# Mutating a minibinder against a PilZ domain-containing protein

The surface covered by this binder was a patch of β-strands and their bordering loops, offering both hydrophobic side chains and exposed backbone. It belongs to a PilZ domain-containing protein from a Verrucomicrobiota bacterium, and the sequence used may be just one domain of that protein.

Target sequence: MKRPNYFTGQLLSADDFTAEQDYHRGKQRRHNLLYHGFGVVQGLKVSTVNENRGSTVVVEPGFAIDSAGNEIQLCTRVEFHLPKSLTAIQVGIRFSERFCEPAPIVSDATALVSQPSRVQEGCEVLLGAVSVPQGSRAKHQGRGASVNILPLAHLVRTGCAWHVNRKFKAPHAH

The starting design, a helical minibinder of 77 residues: GDDDDEEEDEYGEGYSEESRQWVRDLLNAMRKAVRDVYKNTDDEEEREEVVQDLKDFIRDNAKQAGLYSLFLELLSQ

Co-folded model of the target and the binder:
Amino acid sequence: MKRPNYFTGQLLSADDFTAEQDYHRGKQRRHNLLYHGFGVVQGLKVSTVNENRGSTVVVEPGFAIDSAGNEIQLCTRVEFHLPKSLTAIQVGIRFSERFCEPAPIVSDATALVSQPSRVQEGCEVLLGAVSVPQGSRAKHQGRGASVNILPLAHLVRTGCAWHVNRKFKAPHAH
Amino acid sequence: GDDDDEEEDEYGEGYSEESRQWVRDLLNAMRKAVRDVYKNTDDEEEREEVVQDLKDFIRDNAKQAGLYSLFLELLSQ
Repeated sequence: MKRPNYFTGQLLSADDFTAEQDYHRGKQRRHNLLYHGFGVVQGLKVSTVNENRGSTVVVEPGFAIDSAGNEIQLCTRVEFHLPKSLTAIQVGIRFSERFCEPAPIVSDATALVSQPSRVQEGCEVLLGAVSVPQGSRAKHQGRGASVNILPLAHLVRTGCAWHVNRKFKAPHAH
Repeated sequence: GDDDDEEEDEYGEGYSEESRQWVRDLLNAMRKAVRDVYKNTDDEEEREEVVQDLKDFIRDNAKQAGLYSLFLELLSQ
């Protein structure tokens, strides 16, 4: 890994500052994967609530590390409506980034051109279909594949009620 | 409000192919459920109940989960 070496009289561009950020972010992700692995660290409990009007799934706050070494923090509980017309759903969470805060380009005072000046880190809880089991997902994820969604639970509907499928084991980090 | 997540999606390709595939697979499961009810019964009320249930599912969850724009994009294909 390389990092910028700063010296008096050096010309700097955005690439140098980006390389500084990338170096430290890369070390943190590598540390997370090598020392802790990926998966749920704390919280992120998944449960279902079944009522006459319908069913919901609840994901509690918590913390996880994804297969790329990103840290995922869910600060507030999240709820989703569950349909009556499906029988299987999985729940996952991903690290997210959003470019924001437009700023003008300094080098062109005659044009109204801007670039986002900030990255807002966050996460998203996702619902998905339960895929056909082929091969090992844990093995695939453990080999550094670009799977950015951490599965938390599988849900199954029996009759009118949704339940957490006890046969599915979410990945856990330490 | 409810449309804030659509603006975030307009700032580029914020969703990975894995996220897109999750949504695509879920949409396909919903399409299958609609096909199944039309194949298994002629009762128009039963058909409409399934369709409305899945529309409500998309509307209520996509906005909360930040997937609304992605659902709309994939539905337009």

The binder met the target mainly through its second and third helices. Each candidate was made from the best design up to that point, the working design, and compared with it. Nothing here was measured: the structures were predicted, and every effect on binding was judged from a model's assessment of the interface.

## A29M/D53E

Binder A29, in helix 2, grazed target L86 and A129. Binder D53, in helix 3, lay against target P83 and K84 and hydrogen-bonded to the K84 and S85 backbone and the S85 side chain. With both mutated, predicted affinity fell.

The binder shifted, and M29 settled against target L86 and A129, while E53 kept the P83 and K84 contacts but lost the bonds to S85. That loss may have mattered in this setting, although neither mutation could be blamed alone.

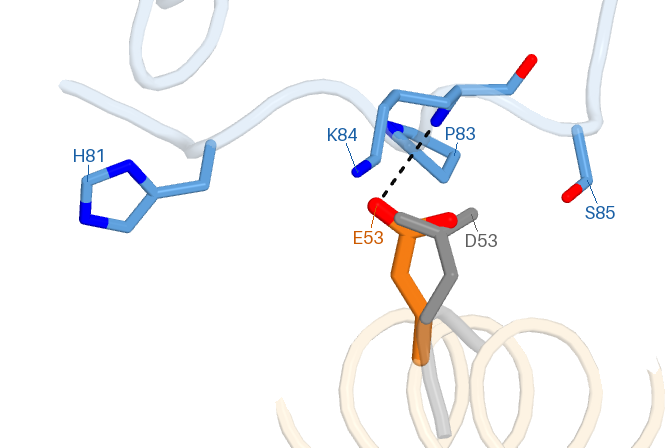
D53E, with the old side chain in gray, the new one in orange, and target H81, P83, K84 and S85 in blue. Throughout, dashed lines are the polar contacts of just the one model drawn; the description keeps to bonds found in a majority of the models.

## V50E

In helix 3, binder V50 just reached target S85. The glutamate candidate came out behind in the prediction.

E50 did form a hydrogen bond to S85, but binder W22, L26 and M30 lost contact with target V91, L127 and L86, respectively. The new polar bond probably did not make up for the lost hydrophobic packing.

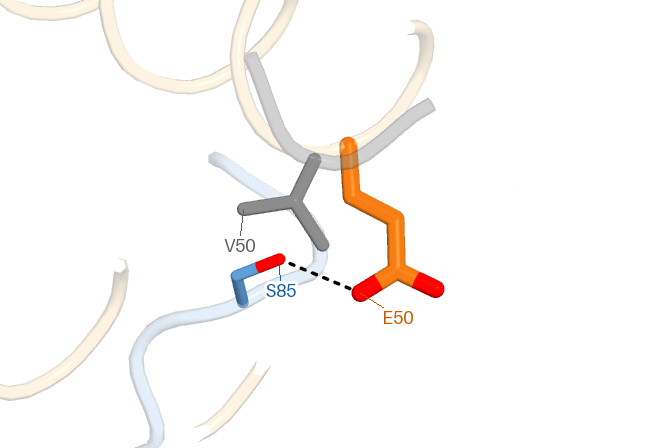
V50E beside target S85.

## N61L

Binder N61, in helix 3, rested against target F80 and H81 and hydrogen-bonded to the H81 backbone. With leucine there, predicted affinity fell sharply.

The binder could no longer be placed reliably on the target. Leucine is close to asparagine in size, but its side chain cannot hydrogen-bond, which suggests that the amide was needed to satisfy exposed target backbone.

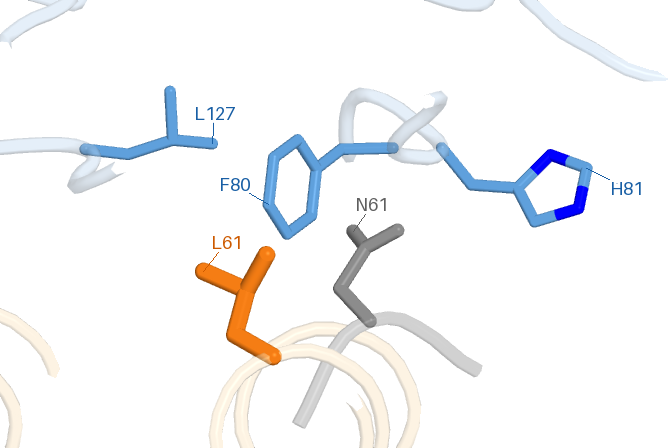
N61L with target F80, H81 and L127.

## Y11F

This mutation took the hydroxyl off binder Y11, a loop residue that brushed target F99. Predicted affinity was essentially unchanged.

F11 made no lasting contact, and binder E18 moved from target V147 to I149. The tyrosine's light touch apparently contributed little.

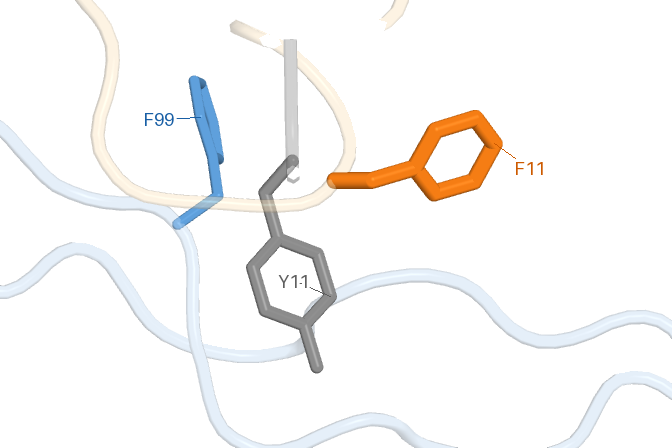
Y11F near target F99.

## D53E/N61L

Two helix 3 mutations were combined, at binder D53, which held the target's P83–S85 loop, and N61, which met target F80 and H81. The candidate was expected to be a much weaker binder.

No dependable binding arrangement emerged. Since N61L had done the same alone, losing the asparagine was probably enough to explain it.

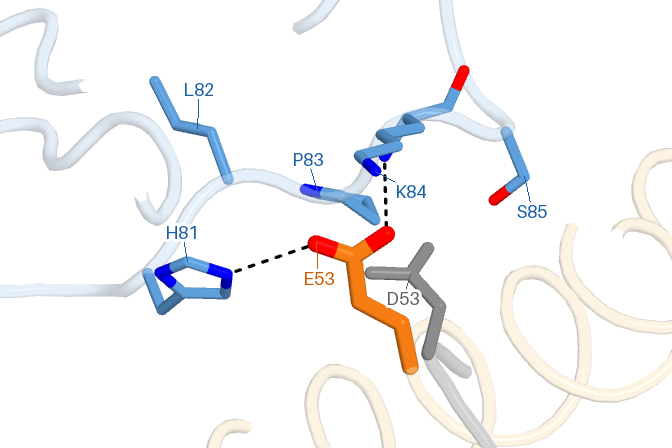
D53E in the double mutant, with target H81, L82, P83, K84 and S85.

## M30L

Binder M30, in helix 2, leaned on target L86. Leucine came out level with it in the prediction.

L30 kept L86 and also reached target P83. Other contacts appeared, including a hydrogen bond from binder S16 to target R94, while binder L54 left target S85. Either hydrophobic side chain seemed to serve, and the working design kept its methionine.

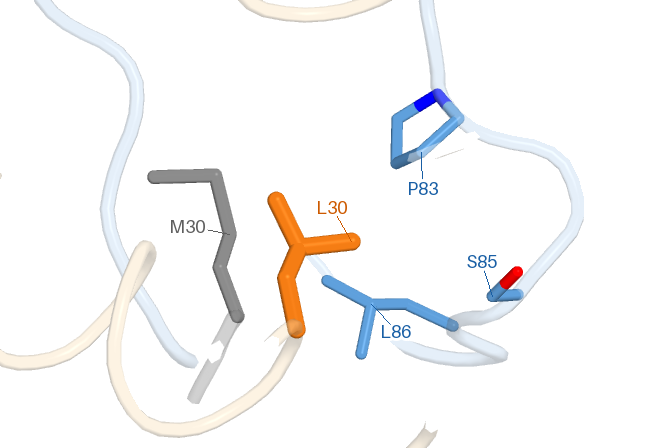
M30L with target P83, S85 and L86.

## L26E

Binder L26, also in helix 2, lay over the target strand at L127 and G128. Changing it to glutamate put the candidate far behind in the prediction.

The model found no convincing placement for the binder. A likely reason is the cost of stripping water from a carboxylate to set it against a nonpolar surface.

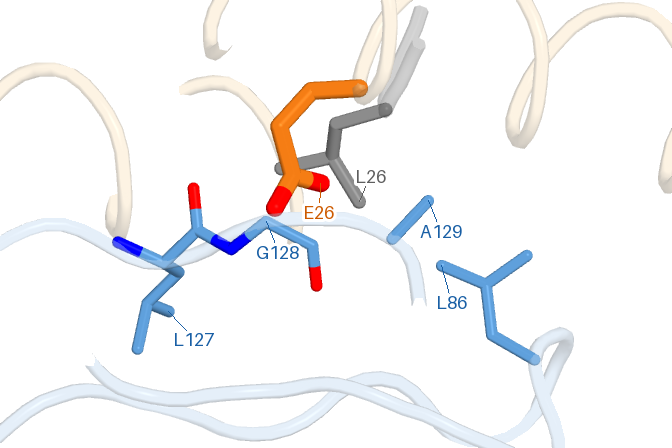
L26E laid onto the earlier design's pose, with target L86, L127, G128 and A129.

## G14K/A65V

The backbone of binder G14, in a loop, hydrogen-bonded to target R94, and binder A65, in helix 3, touched target F80. Mutating both left predicted affinity about where it was.

K14 now only skimmed R94, and V65 made a glancing contact with target E124. The original contacts appeared dispensable, though offsetting effects could not be excluded.

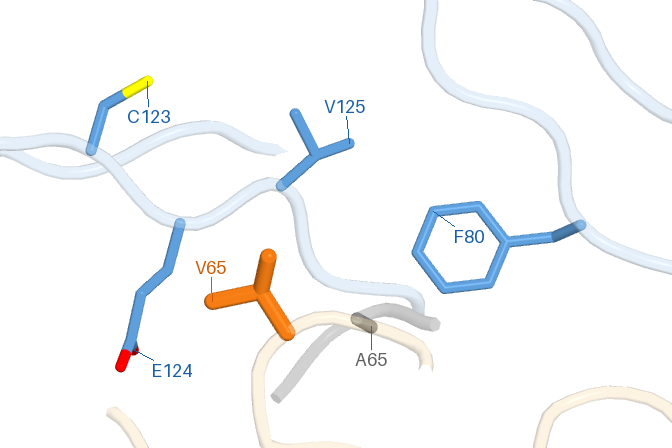
A65V with target F80, C123, E124 and V125.

## E8K

Binder E8, in helix 1, had no persistent contact with the target. Reversing its charge made no appreciable difference to predicted affinity.

K8 also stayed clear of the interface, which probably explains the indifference, although binder Y11 picked up a contact with target P102.

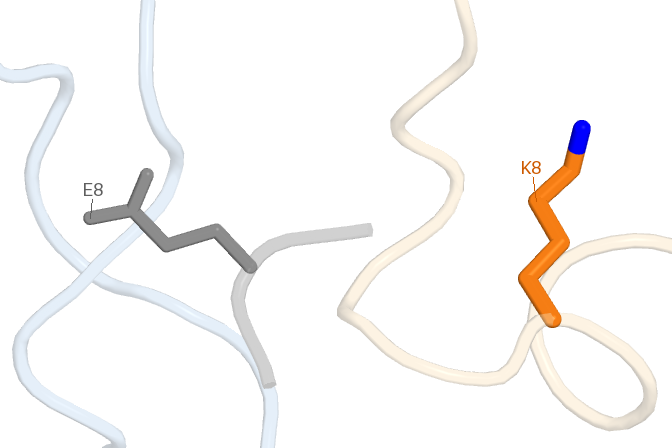
E8K, with the old binder laid onto the new pose and no target residue close enough to draw.

## S16E

Binder S16 sat in a loop, just within reach of target N148. The glutamate candidate was expected to bind about as well as the working design.

E16 brushed target R94 as the binder shifted. Binder Y15, L26 and M30 gained contacts with target N148, I89 and P83, respectively, and binder L54 lost target S85, a rearrangement with no evident net benefit.

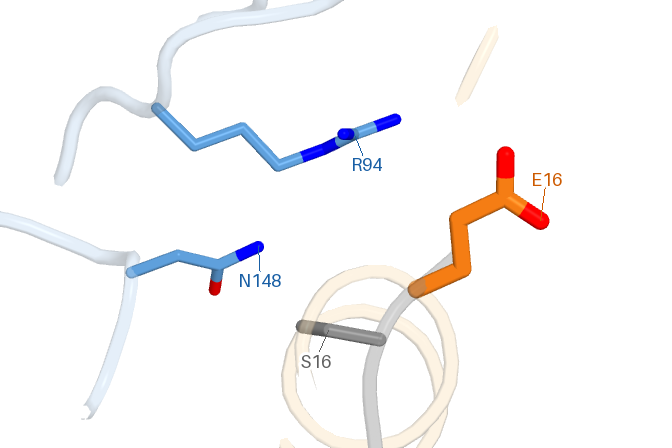
S16E with target R94 and N148.

## L26H

Histidine replaced binder L26, the residue covering target L127 and G128. Predicted affinity dropped steeply.

As with glutamate, the complex could not be modelled with confidence. Histidine is mostly uncharged, so charge alone would not account for both results. The position more likely needed a nonpolar side chain of roughly leucine's shape.

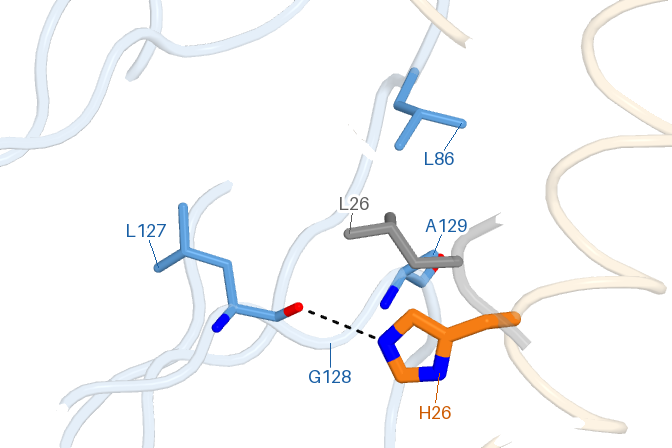
L26H with target L86, L127, G128 and A129.

## A29M/Q64R

Both original binder residues made only faint contacts, A29 with target L86 and A129, and Q64, in helix 3, with target V78 and E79. The pair came out ahead in the prediction, and this candidate replaced the starting sequence as the working design.

M29 lay across target L86, G128 and A129, while R64 rested on target F80 and hydrogen-bonded to the V125 backbone. The binder shifted, bringing its L54 and F57 onto target L86 and its D53 into a hydrogen bond with target H81. Binder W22 gave up target Q90, V91 and G92. The longer side chains plausibly bridged gaps that the originals had left open, but this comparison could not divide the credit between them.

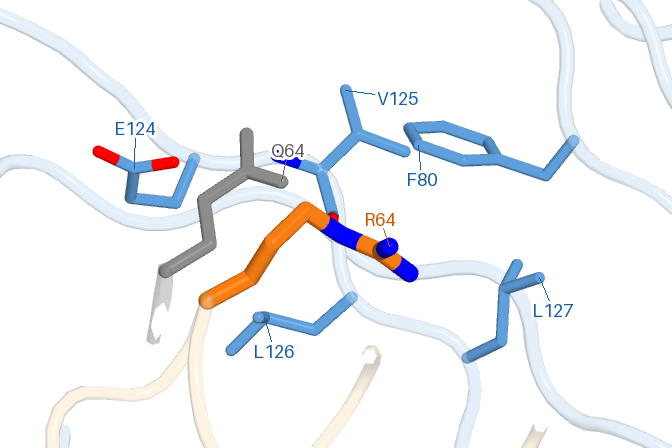
Q64R, with the old binder laid onto the new pose, beside target F80, E124, V125, L126 and L127.

## E10A/E18P

Binder E10, in helix 1, had no regular partner on the target, whereas E18, in helix 2, hydrogen-bonded to target S146. Predicted affinity held steady when both were replaced.

A10 remained unengaged, and P18 lightly touched target S146 and V147. The hydrogen bond seemed expendable, and proline may have been tolerated because it sat near the start of the helix, where it disturbs the backbone least.

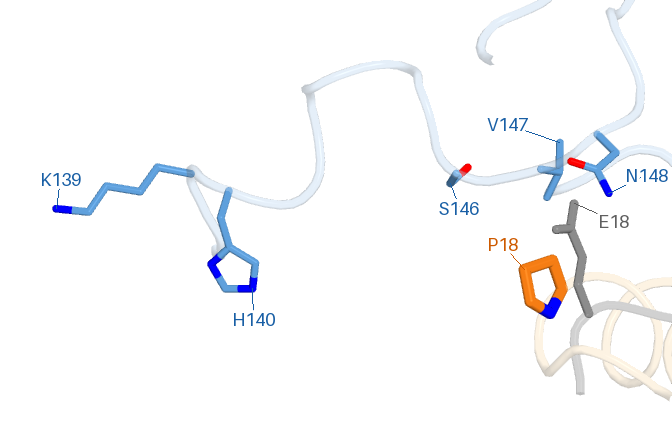
E18P with target K139, H140, S146, V147 and N148.

## Y68D

Binder Y68, in helix 4, made no consistent contact with the target. The aspartate candidate was expected to be a weaker binder.

D68 made none either, so direct contacts did not explain the result. The binder did shift: among other changes, its M29 lost target G128, its A65 lost target L126, and its D53 moved from target H81 to P83 and K84. The tyrosine may have supported the binder's own fold.

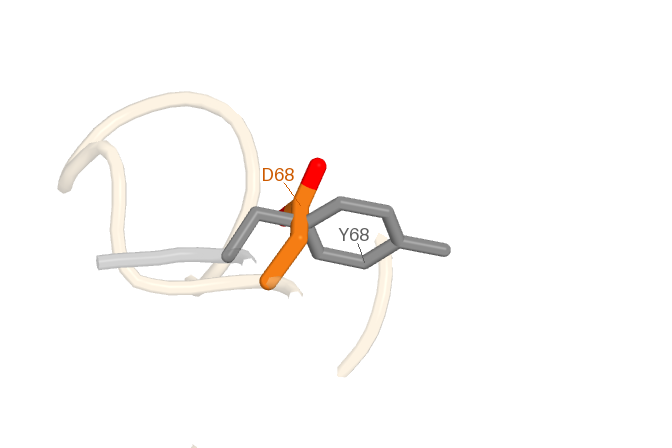
Y68D, with no target residue near enough to be shown.

## F57K

From helix 3, binder F57 nestled among target P83, L86, I89 and L127. Lysine brought a large fall in predicted affinity.

The prediction no longer settled on a credible complex. Exchanging an aromatic ring for a flexible, charged side chain probably left this hydrophobic cluster without a suitable partner.

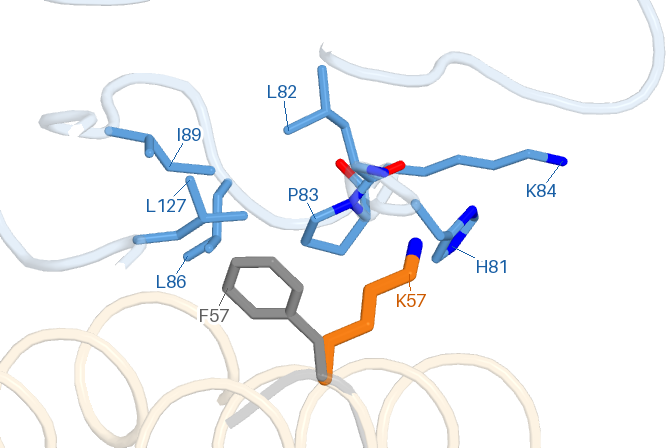
F57K laid onto the earlier design's pose, with target H81, L82, P83, K84, L86, I89 and L127.

## D4E

Binder D4, in the N-terminal loop, had no stable hold on the target. Lengthening it to glutamate left the prediction much the same.

E4 was equally unengaged, as seems reasonable for a conservative change outside the binding face.

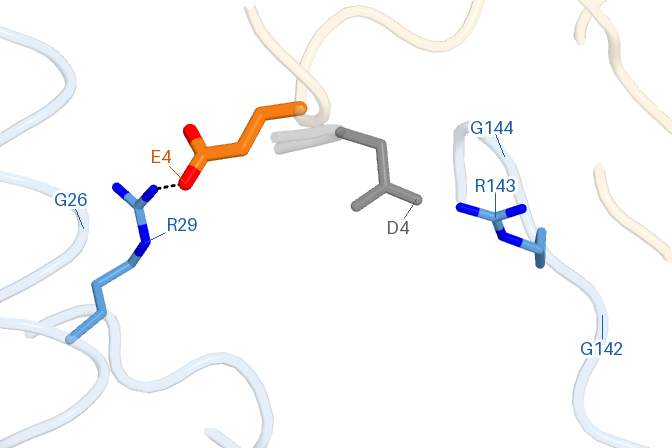
D4E with target G26, R29, G142, R143 and G144.

## D53E

In the working design, which now carried M29 and R64, binder D53 touched and hydrogen-bonded to target H81. On changing it to glutamate, predicted affinity rose, and the mutation was carried forward.

E53 lay against target P83 and hydrogen-bonded to the K84 backbone. The binder shifted, with its W22 gaining target L126 and its R64 gaining target E124. The extra methylene may have helped the acid reach a loop that aspartate no longer engaged. In the starting design, by contrast, aspartate already held that loop, and glutamate had S85 bonds to lose.

This candidate differed from the earlier A29M/D53E only by Q64R, so the arginine was what turned that combination from a predicted loss into a gain.

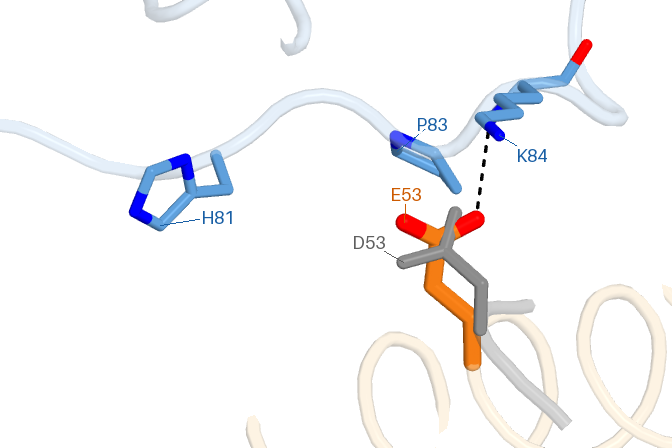
D53E with target H81, P83 and K84.

## D25N

Binder D25, in helix 2, made marginal contact with target A129 and S131. Its neutral counterpart came out neither ahead nor behind in the prediction and was not retained.

N25 touched the same residues just as lightly, suggesting that the charge mattered little at this edge.

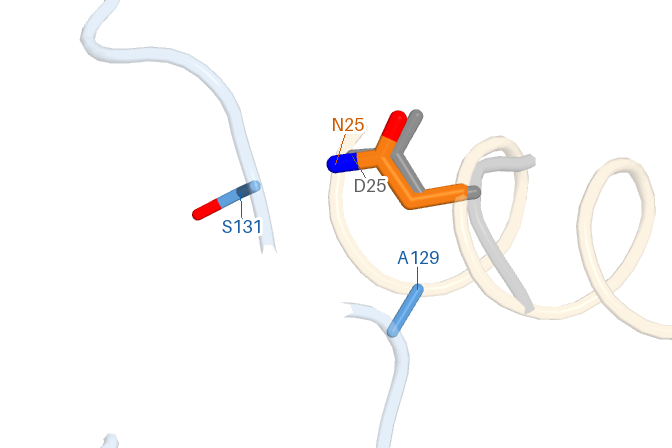
D25N with target A129 and S131.

## The final design: A29M/D53E/Q64R

The best design overall carried A29M/D53E/Q64R. It was expected to be a stronger binder than the starting design, and its interface was modelled with confidence.

Final sequence: GDDDDEEEDEYGEGYSEESRQWVRDLLNMMRKAVRDVYKNTDDEEEREEVVQELKDFIRDNAKRAGLYSLFLELLSQ

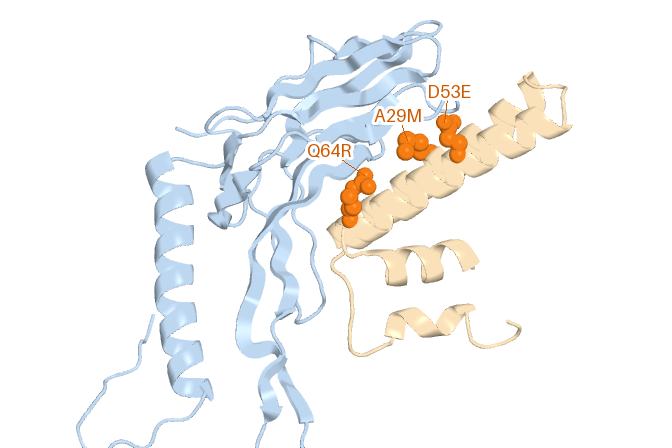
The whole final complex, with the target in pale blue, the binder in pale orange and the side chains that differ from the start as orange spheres.

## What this target wants from a binder

The predictions favored a hydrophobic center over target P83, L86 and the L126–G128 strand. Aromatic F57 of the binder sat there, supported by L54 and the long nonpolar M29, with W22 alongside on target L126 and I149. Binder position 30 accepted methionine or leucine. Leucine was strongly preferred to the polar alternatives at binder position 26 in the starting design, although it was not among the final direct contacts.

Around that center, the predictions favored polar side chains able to reach exposed target backbone: binder N61 to target L127, R64 to target V125, and E53 to target K84. Glutamate at 53 was favored only once M29 and R64 were both present. Binder G14, S16 and S19 added hydrogen bonds along the target's A145–V147 loop, though the mutations tried in that part of the binder made little difference.

The predictions argued against charged or polar residues at binder position 26, lysine at 57, and a nonpolar replacement for N61. Less severely, they also disfavored glutamate at 50 and aspartate at 68, even though the latter position lay off the interface.